A lone phenylalanine stands out in a helical site otherwise rich in glutamates on the target, the flagellar hook-basal body complex protein FliE from Nostocales. The binder is an antibody Fv. Every structure and binding outcome here is computed, with nothing measured.

The target sequence is: MEYRKLFQQQLKTLEELGEQIENDAGGQIEESPKNEHGMFINQELANDTFAAVLAAQEIKAIVQRFQAYLNNSQQA

The starting binder is: VH: EVQLVESGGGLVQPGGSLRLSCAASGFTFSDYYIHWVRQAPGKGLEWVAVVKPSDGNTNYADSVKGRFTISADTSKNTAYLQMNSLRAEDTAVYYCSRGDFFRPGNLRYWGQGTLVTVSS VL: DIQMTQSPSSLSASVGDRVTITCRASQDISIRLAWYQQKPGKAPKLLIYSADRLQSGVPSRFSGSRSGTDFTLTISSLQPEDFATYYCQQSDKSTTSLTFGQGTKVEIK

Modelled complex:
């Protein structure tokens, strides 16, 4: 089961990377200059930031799917 | 600018009830988790409860489950903490705080707090 | 439930000293750790989020780091305005449950 342990470690690392990307983008969203109505002044940066959040969320979803596979195959 | 203002603190007898309010402004209230965090005199911070106004999702610390109810009124941009069956150990300054949009556990904005004293 | 063990409970240091405060989580919490500063009579202030990300407006002498479940707040050169109590705080994956460490009071000699 050495390969399964390696794969679990790789999934953990990928999940942490997804969390890091989401947190960096989230911090950028919170710190970005906004006008008096709460709208972003730099729309290109805002678009890139939301795209990064979406990508991070997809990474986390992929990890969850494969973790569920590993959990189910252990029970079988 | 993001502002949170707590109110409704006061003196109450054990077993009594009190409702705290957290009036919010400067952001889209329905989109953000609102937390209550308390601090007993001379003690550390203790997380109490959370609500997301748009969907009413809530959670509570074990120490207050069954006694406290968090809620939100989006028409008034206000979160509430209904505290029932109060005990001496509930004596604290109660803060409301707003978490980040994508990481709601990062408590970036805080009110100045309201004091609740439970005294027999 | 997750426990946060913060140390030391208090410390005294001189202006210019390097100060280190640690938090240990009872289980893996990834990078979901924030640091707060609280001065007497004031609400807490967010210093560091996501273990090592500095909040805007916080001086660069503050830094955070992580090694497994051990987290560290460092003040590289203590200033008089850094007299305060510092708290670590974790959140779960769902961000619907939070836990604070018990706090570290930093006193200036």
């Amino acid at each position: 089961m050495e390969y399964r342990k390696l794969f679990q470690q790789q999934l953990k690392t990928l999940e942490e990377l997804g969390e890091q990307i989401e947190n960096d983008a989230g911090g950028q969203i919170e710190e970005s200059p906004k006008n008096e109505h709460g709208m972003f002044i730099n729309q290109e940066l805002a678009n890139d930031t939301f795209a990064a959040v979406l990508a991070a969320q997809e990474i986390k979803a992929i990890v969850q799917r494969f973790q569920a596979y590993l959990n189910n195959s252990q029970q079988a | 600018e993001v502002q949170l203002v707590e109110s409704g603190g006061g003196l109450v007898q054990p077993g009594g009830s009190l409702r705290l309010s957290c009036a919010a402004s400067g952001f889209t209230f329905s989109d953000y988790y609102i937390h209550w965090v308390r601090q007993a005199p001379g003690k550390g911070l203790e997380w109490v409860a959370v609500v997301k106004p748009s969907d009413g999702n809530t959670n509570y610390a074990d120490s207050v489950k069954g006694r406290f109810t968090i809620s939100a009124d989006t028409s008034k941009n206000t979160a509430y903490l209904q505290m029932n069956s109060l005990r001496a150990e509930d004596t604290a300054v109660y803060y409301c705080s707003r978490g980040d949009f994508f990481r709601p556990g990062n408590l970036r904005y805080w009110g100045q707090g309201t004091l609740v004293t439970v005294s027999s | 439930d997750i426990q946060m063990t913060q140390s030391p409970s208090s410390l005294s240091a001189s202006v210019g000293d390097r100060v280190t405060i640690t938090c240990r989580a009872s289980q893996d919490i990834s990078i979901r750790l924030a640091w707060y500063q609280q001065k007497p009579g004031k609400a807490p202030k967010l210093l560091i989020y996501s273990a090592d990300r500095l909040q805007s407006g916080v001086p660069s002498r503050f830094s955070g780091s992580r090694s497994g479940t051990d987290f560290t707040l460092t003040i590289s050169s203590l200033q008089p305005e850094d007299f305060a109590t510092y708290y670590c705080q974790q959140s779960d994956k769902s961000t619907t449950s939070l836990t604070f460490g018990q706090g570290t009071k930093v006193e200036i000699k």

Binder residues carry H: for the heavy chain or L: for the light chain, numbered sequentially along each; residues without a prefix are the target's. Each design is built on and compared with the current lead, initially the starting binder, which has no reliable modelled pose.

True or false: glutamine in place of L:Ser50, with threonine in place of L:Ser56, favors predicted binding? False; the pair disfavors it. Both replacements enlarge small polar side chains in CDR-L2, but with no settled pose, contacts cannot explain the loss.

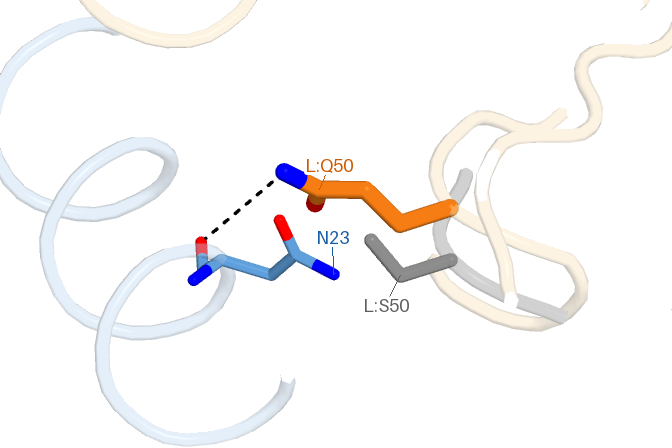
Glutamine in place of L:Ser50 near Asn23, with the old side chain gray, the new one orange and the target's residues blue. In every panel, a dashed line is a polar contact in that particular model; only those that persist from model to model count as bonds in the text.

Does lysine in place of H:Arg108, with leucine in place of L:Lys93, make a better predicted binder? No, a poorer one. CDR-H3 keeps its charge while CDR-L3 loses a positive one. That might matter against an acidic site, though the docking is too uncertain to tell.

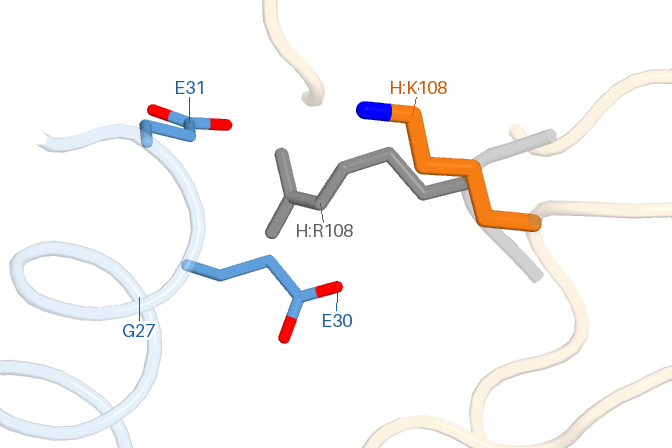
Lysine in place of H:Arg108, with Gly27, Glu30 and Glu31.

Is predicted binding preserved with asparagine in place of H:Arg98? Yes, essentially. A positive charge leaves the base of CDR-H3, the binder remains without a clear pose, and the lead stands.

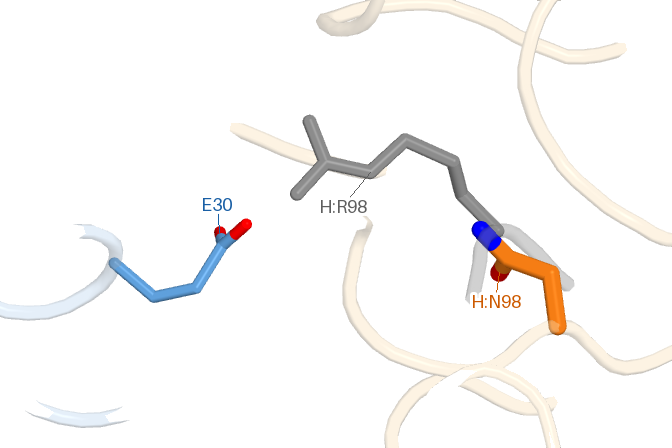
Asparagine in place of H:Arg98, with Glu30.

Is a design with aspartate in place of H:Arg98 and asparagine in place of L:Ser30 a poorer predicted binder? Yes. Reversing the CDR-H3 charge could repel the target's glutamates, but the pose is unresolved and the CDR-L1 replacement may contribute.

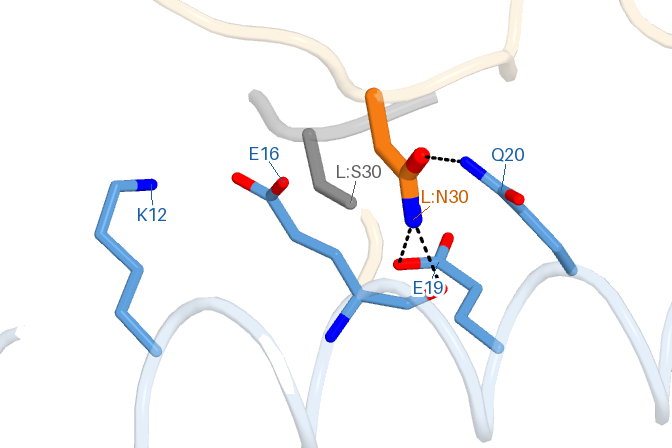
Asparagine in place of L:Ser30, with Lys12, Glu16, Glu19 and Gln20.

Is alanine in place of L:Ser30 better, worse or the same for predicted binding? About the same. Removing this CDR-L1 hydroxyl leaves the docking uncertain, and the replacement is not kept.

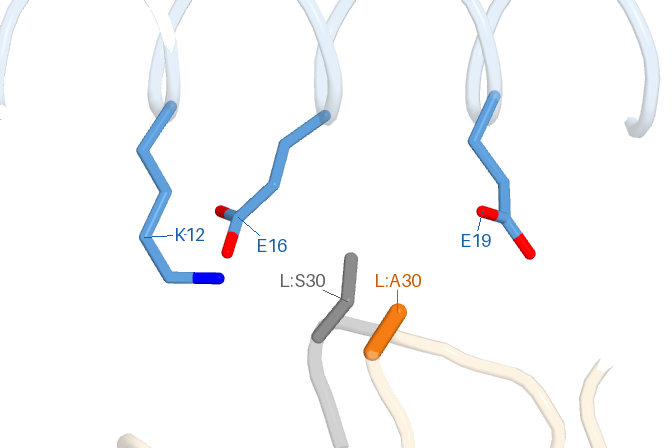
Alanine in place of L:Ser30, with Lys12, Glu16 and Glu19.

True or false: lysine in place of L:Arg53 favors predicted binding? False; it is about unaffected. CDR-L2 retains its positive charge and no dependable pose emerges, so the arginine stays.

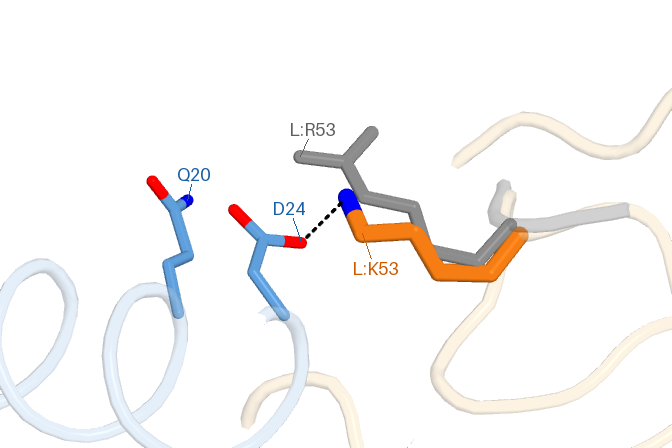
Lysine in place of L:Arg53, with Gln20 and Asp24.

Would histidine in place of L:Arg32 be expected to bind better than the current lead? No, they are on par. CDR-L1 trades a long cation for a mostly neutral ring, with no trustworthy contacts to compare. The lead is unchanged.

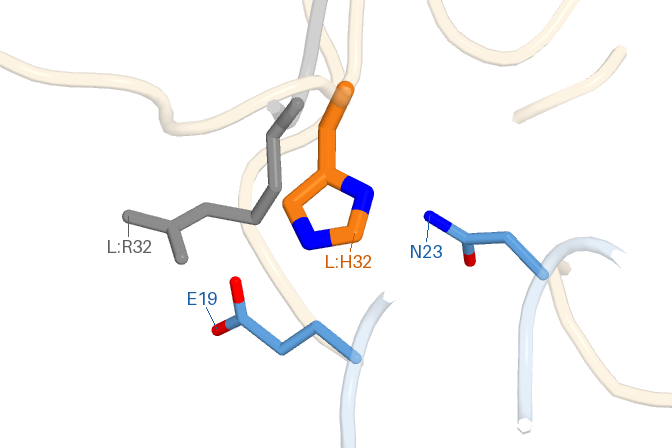
Histidine in place of L:Arg32, with Glu19 and Asn23.

Does predicted binding hold up with lysine in place of H:Arg108 and alanine in place of L:Asp28 in CDR-L1? No, it is reduced, and there is no firm pose to explain why. Both designs carrying this lysine fare worse, but neither tests it alone.

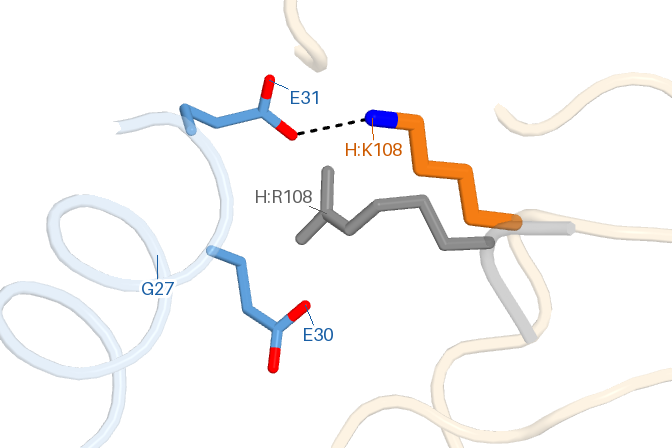
Lysine in place of H:Arg108, shown beside Gly27, Glu30 and Glu31.

Does arginine in place of L:Tyr49 give a poorer predicted binder? No, a better one, which becomes the current lead. The binder now takes a defined pose, with this framework residue beside CDR-L2 hydrogen-bonding to Asn23. Arginine offers reach, hydrogen-bond donors and a charge complementary to the acidic surroundings, any of which may help settle the complex.

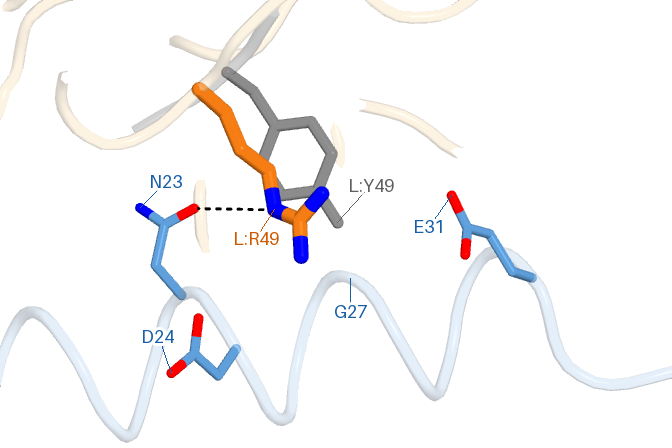
Arginine in place of L:Tyr49, with Asn23, Asp24, Gly27 and Glu31.

How does tyrosine in place of L:Ser50 compare in predicted binding: better, worse or the same? Worse. The serine rests against Asn23 and hydrogen-bonds to it. Tyrosine lies against both Glu19 and Asn23 but lacks that bond. Its ring may be too bulky this close to the helix.

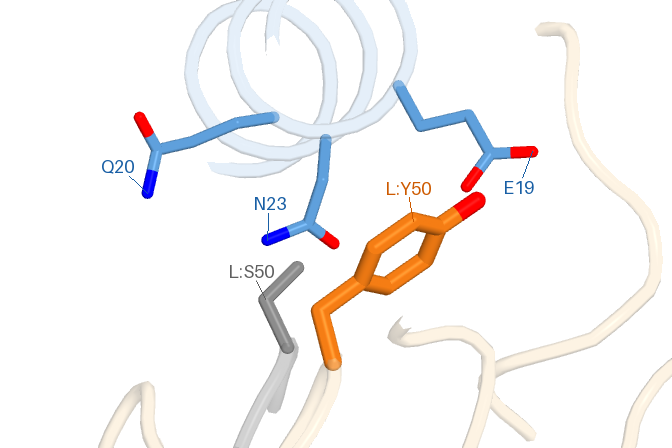
Tyrosine in place of L:Ser50, with Glu19, Gln20 and Asn23.

True or false: phenylalanine in place of H:Tyr32, with lysine in place of L:Ser50, favors predicted binding? False; the pair strongly disfavors it, and the defined pose is lost. In the lead, the CDR-H1 tyrosine only grazes Glu30, whereas the serine bonds to Asn23. Crowding by lysine is therefore the likelier cause, although it is not isolated.

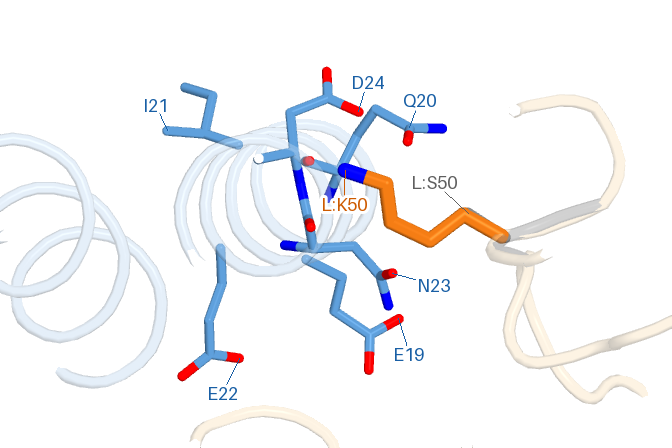
Lysine in place of L:Ser50, overlaid on the lead's pose, with Glu19 through Asp24.

Is a design with arginine in place of both L:Asp28 and L:Ser50 a better predicted binder? No, a far poorer one, with no reliable pose. The lead's aspartate forms a salt bridge with Lys12 while lying near the like-charged Glu16, and its serine bonds to Asn23. Either replacement could do the damage; added positive charge evidently does not suffice on this acidic surface.

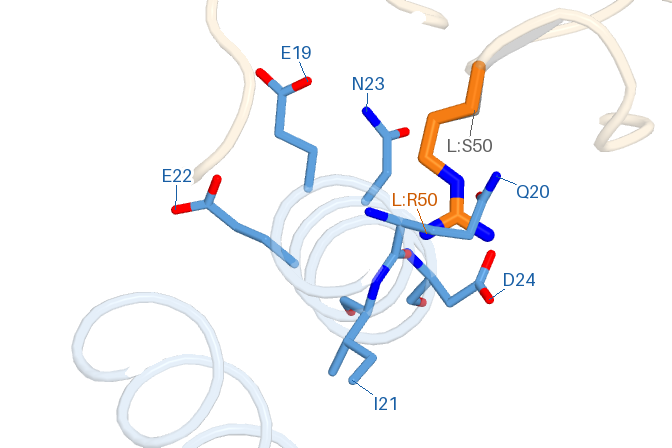
Arginine in place of L:Ser50, overlaid on the lead's pose, with Glu19 through Asp24.

Is predicted binding preserved with arginine in place of L:Ser50 and asparagine in place of L:Gln55? No, it falls sharply and the docking becomes uncertain. The CDR-L2 glutamine only brushes Glu31, so suspicion falls on the long side chain replacing serine beside Asn23, though that too is an inference from paired replacements.

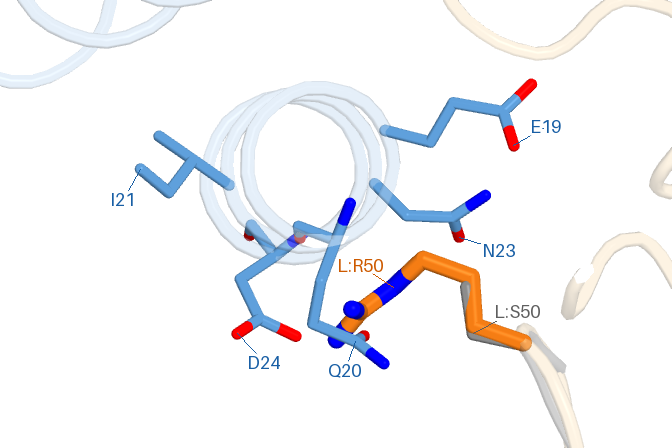
Arginine in place of L:Ser50, laid onto the lead's pose, with Glu19, Gln20, Ile21, Asn23 and Asp24.

Is glycine in place of L:Ser50 expected to give a poorer binder? No, a better one, and it becomes the current lead. Glycine gives up the serine's hydrogen bond and hardly reaches Asn23. L:Arg49 now packs against Asn23 but loses its own bond to it, and L:Ser30 loses one to Glu19. Hydrogen bonds thus do not explain the gain. Room for the helix may matter more, which fits the poorer showing of every design with a residue larger than serine here.

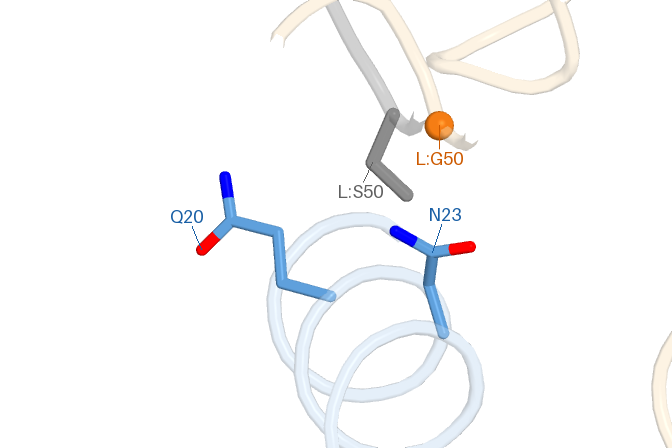
Glycine in place of L:Ser50, with Gln20 and Asn23.

With valine in place of H:Tyr32 and asparagine in place of L:Asp28, is predicted binding better, worse or the same? About the same, so neither is kept. Valine loses the faint contact with Glu30. Asparagine only skims Lys12 and Glu16, shedding a salt bridge and a repulsion together. Elsewhere, H:Arg103 packs against Glu19 and L:Ser30 regains its bond to it, while packing of H:Phe102 on Gly26 and L:Arg53 on Asp24 is lost. These changes may roughly cancel.

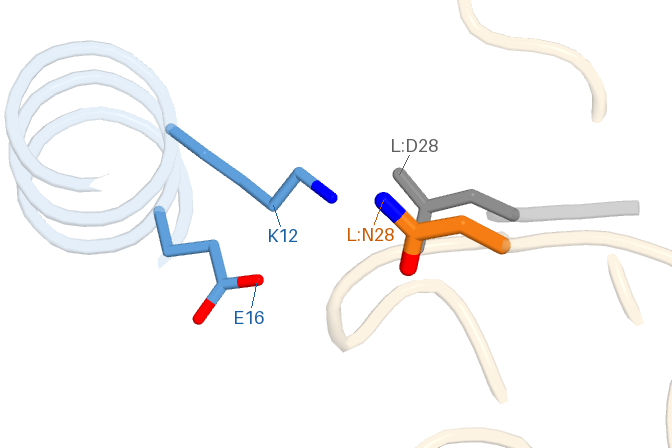
Asparagine in place of L:Asp28, with Lys12 and Glu16.

True or false: glutamate in place of H:Asp100, with glutamine in place of H:Phe101, favors predicted binding? True, and this CDR-H3 pair is carried into the current lead. The aspartate presses against Glu30 with the negative charges close together. Glutamate keeps the packing without that close approach, perhaps because its extra length lets the charge turn away. Glutamine retains the phenylalanine's backbone hydrogen bond to Glu30, which needs no ring. L:Arg66 also no longer sits close to the like-charged Lys12, while the packing on Gly26 and Asp24 is lost here too. Eased repulsion is a plausible reason, but neither replacement can be credited alone.

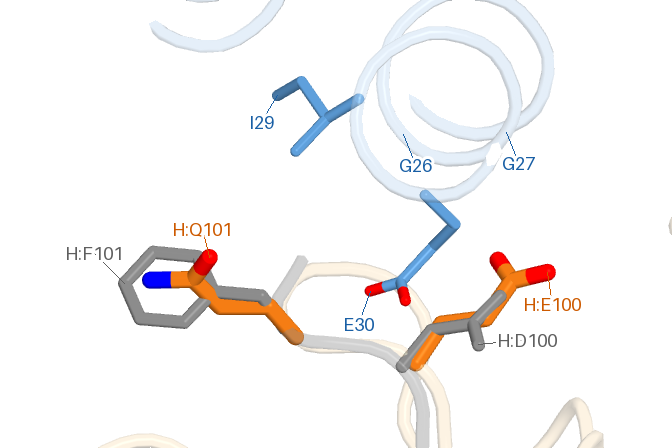
Glutamate in place of H:Asp100 and glutamine in place of H:Phe101, with Gly26, Gly27, Ile29 and Glu30.

Do glutamine in place of H:Glu100 and leucine in place of L:Thr96 make a better predicted binder? No, a far poorer one. Glutamine still lies against Glu30, and neither threonine nor leucine at the CDR-L3 position keeps steady contact with the target. However, H:Gln101 loses its backbone bond to Glu30, and H:Phe102 comes off Ile29. L:Ser56 gains packing on Glu31, and L:Lys93 nears the like-charged Lys60 as H:Arg103 leaves it. Either replacement may be shifting the loops indirectly.

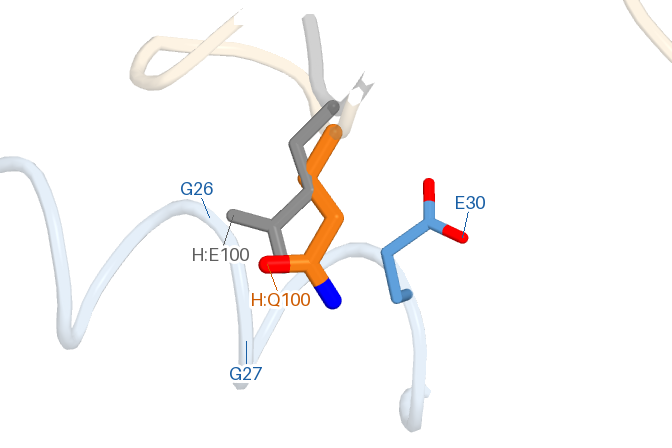
Glutamine in place of H:Glu100, with Gly26, Gly27 and Glu30.

The best design overall carries L:Arg49, L:Gly50, H:Glu100 and H:Gln101. It has a confidently modelled interface and is predicted to bind far better than the start.

Its sequence is: VH: EVQLVESGGGLVQPGGSLRLSCAASGFTFSDYYIHWVRQAPGKGLEWVAVVKPSDGNTNYADSVKGRFTISADTSKNTAYLQMNSLRAEDTAVYYCSRGEQFRPGNLRYWGQGTLVTVSS VL: DIQMTQSPSSLSASVGDRVTITCRASQDISIRLAWYQQKPGKAPKLLIRGADRLQSGVPSRFSGSRSGTDFTLTISSLQPEDFATYYCQQSDKSTTSLTFGQGTKVEIK

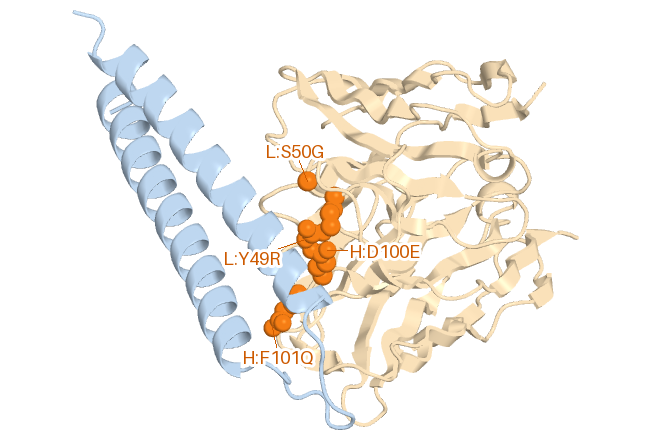
The final complex, with the target pale blue, the binder pale orange and side chains that differ from the start as orange spheres.

The predictions favor positive side chains placed to meet this target's acids. In the final model, salt bridges join H:Arg98 to Glu30, H:Arg108 to Glu31, H:Arg103 to Glu19 and Glu22, L:Arg32 to Glu19, L:Arg53 to Asp24, L:Arg66 to Glu16 and L:Lys93 to Glu15. Hydrophobic contact comes from H:Phe102 against Ile29, Phe50 and Val53, while L:Ile31 rests on Glu19 and Gln20. These roles are read from the structure, as none of these residues was replaced alone once a pose existed.

The clearest preferences lie around Asn23, which hydrogen-bonds to H:Asn106. Here the predictions favor a long donor, L:Arg49, which in the final model packs against Asn23 and bonds to its backbone, beside L:Gly50 with no side chain at all. At Glu30 they favor H:Glu100 and H:Gln101 as a pair, providing packing and a backbone hydrogen bond. They argue against bulk at L:50, even when positively charged, and against changes that disturb CDR-H3's hold on Ile29 and Glu30.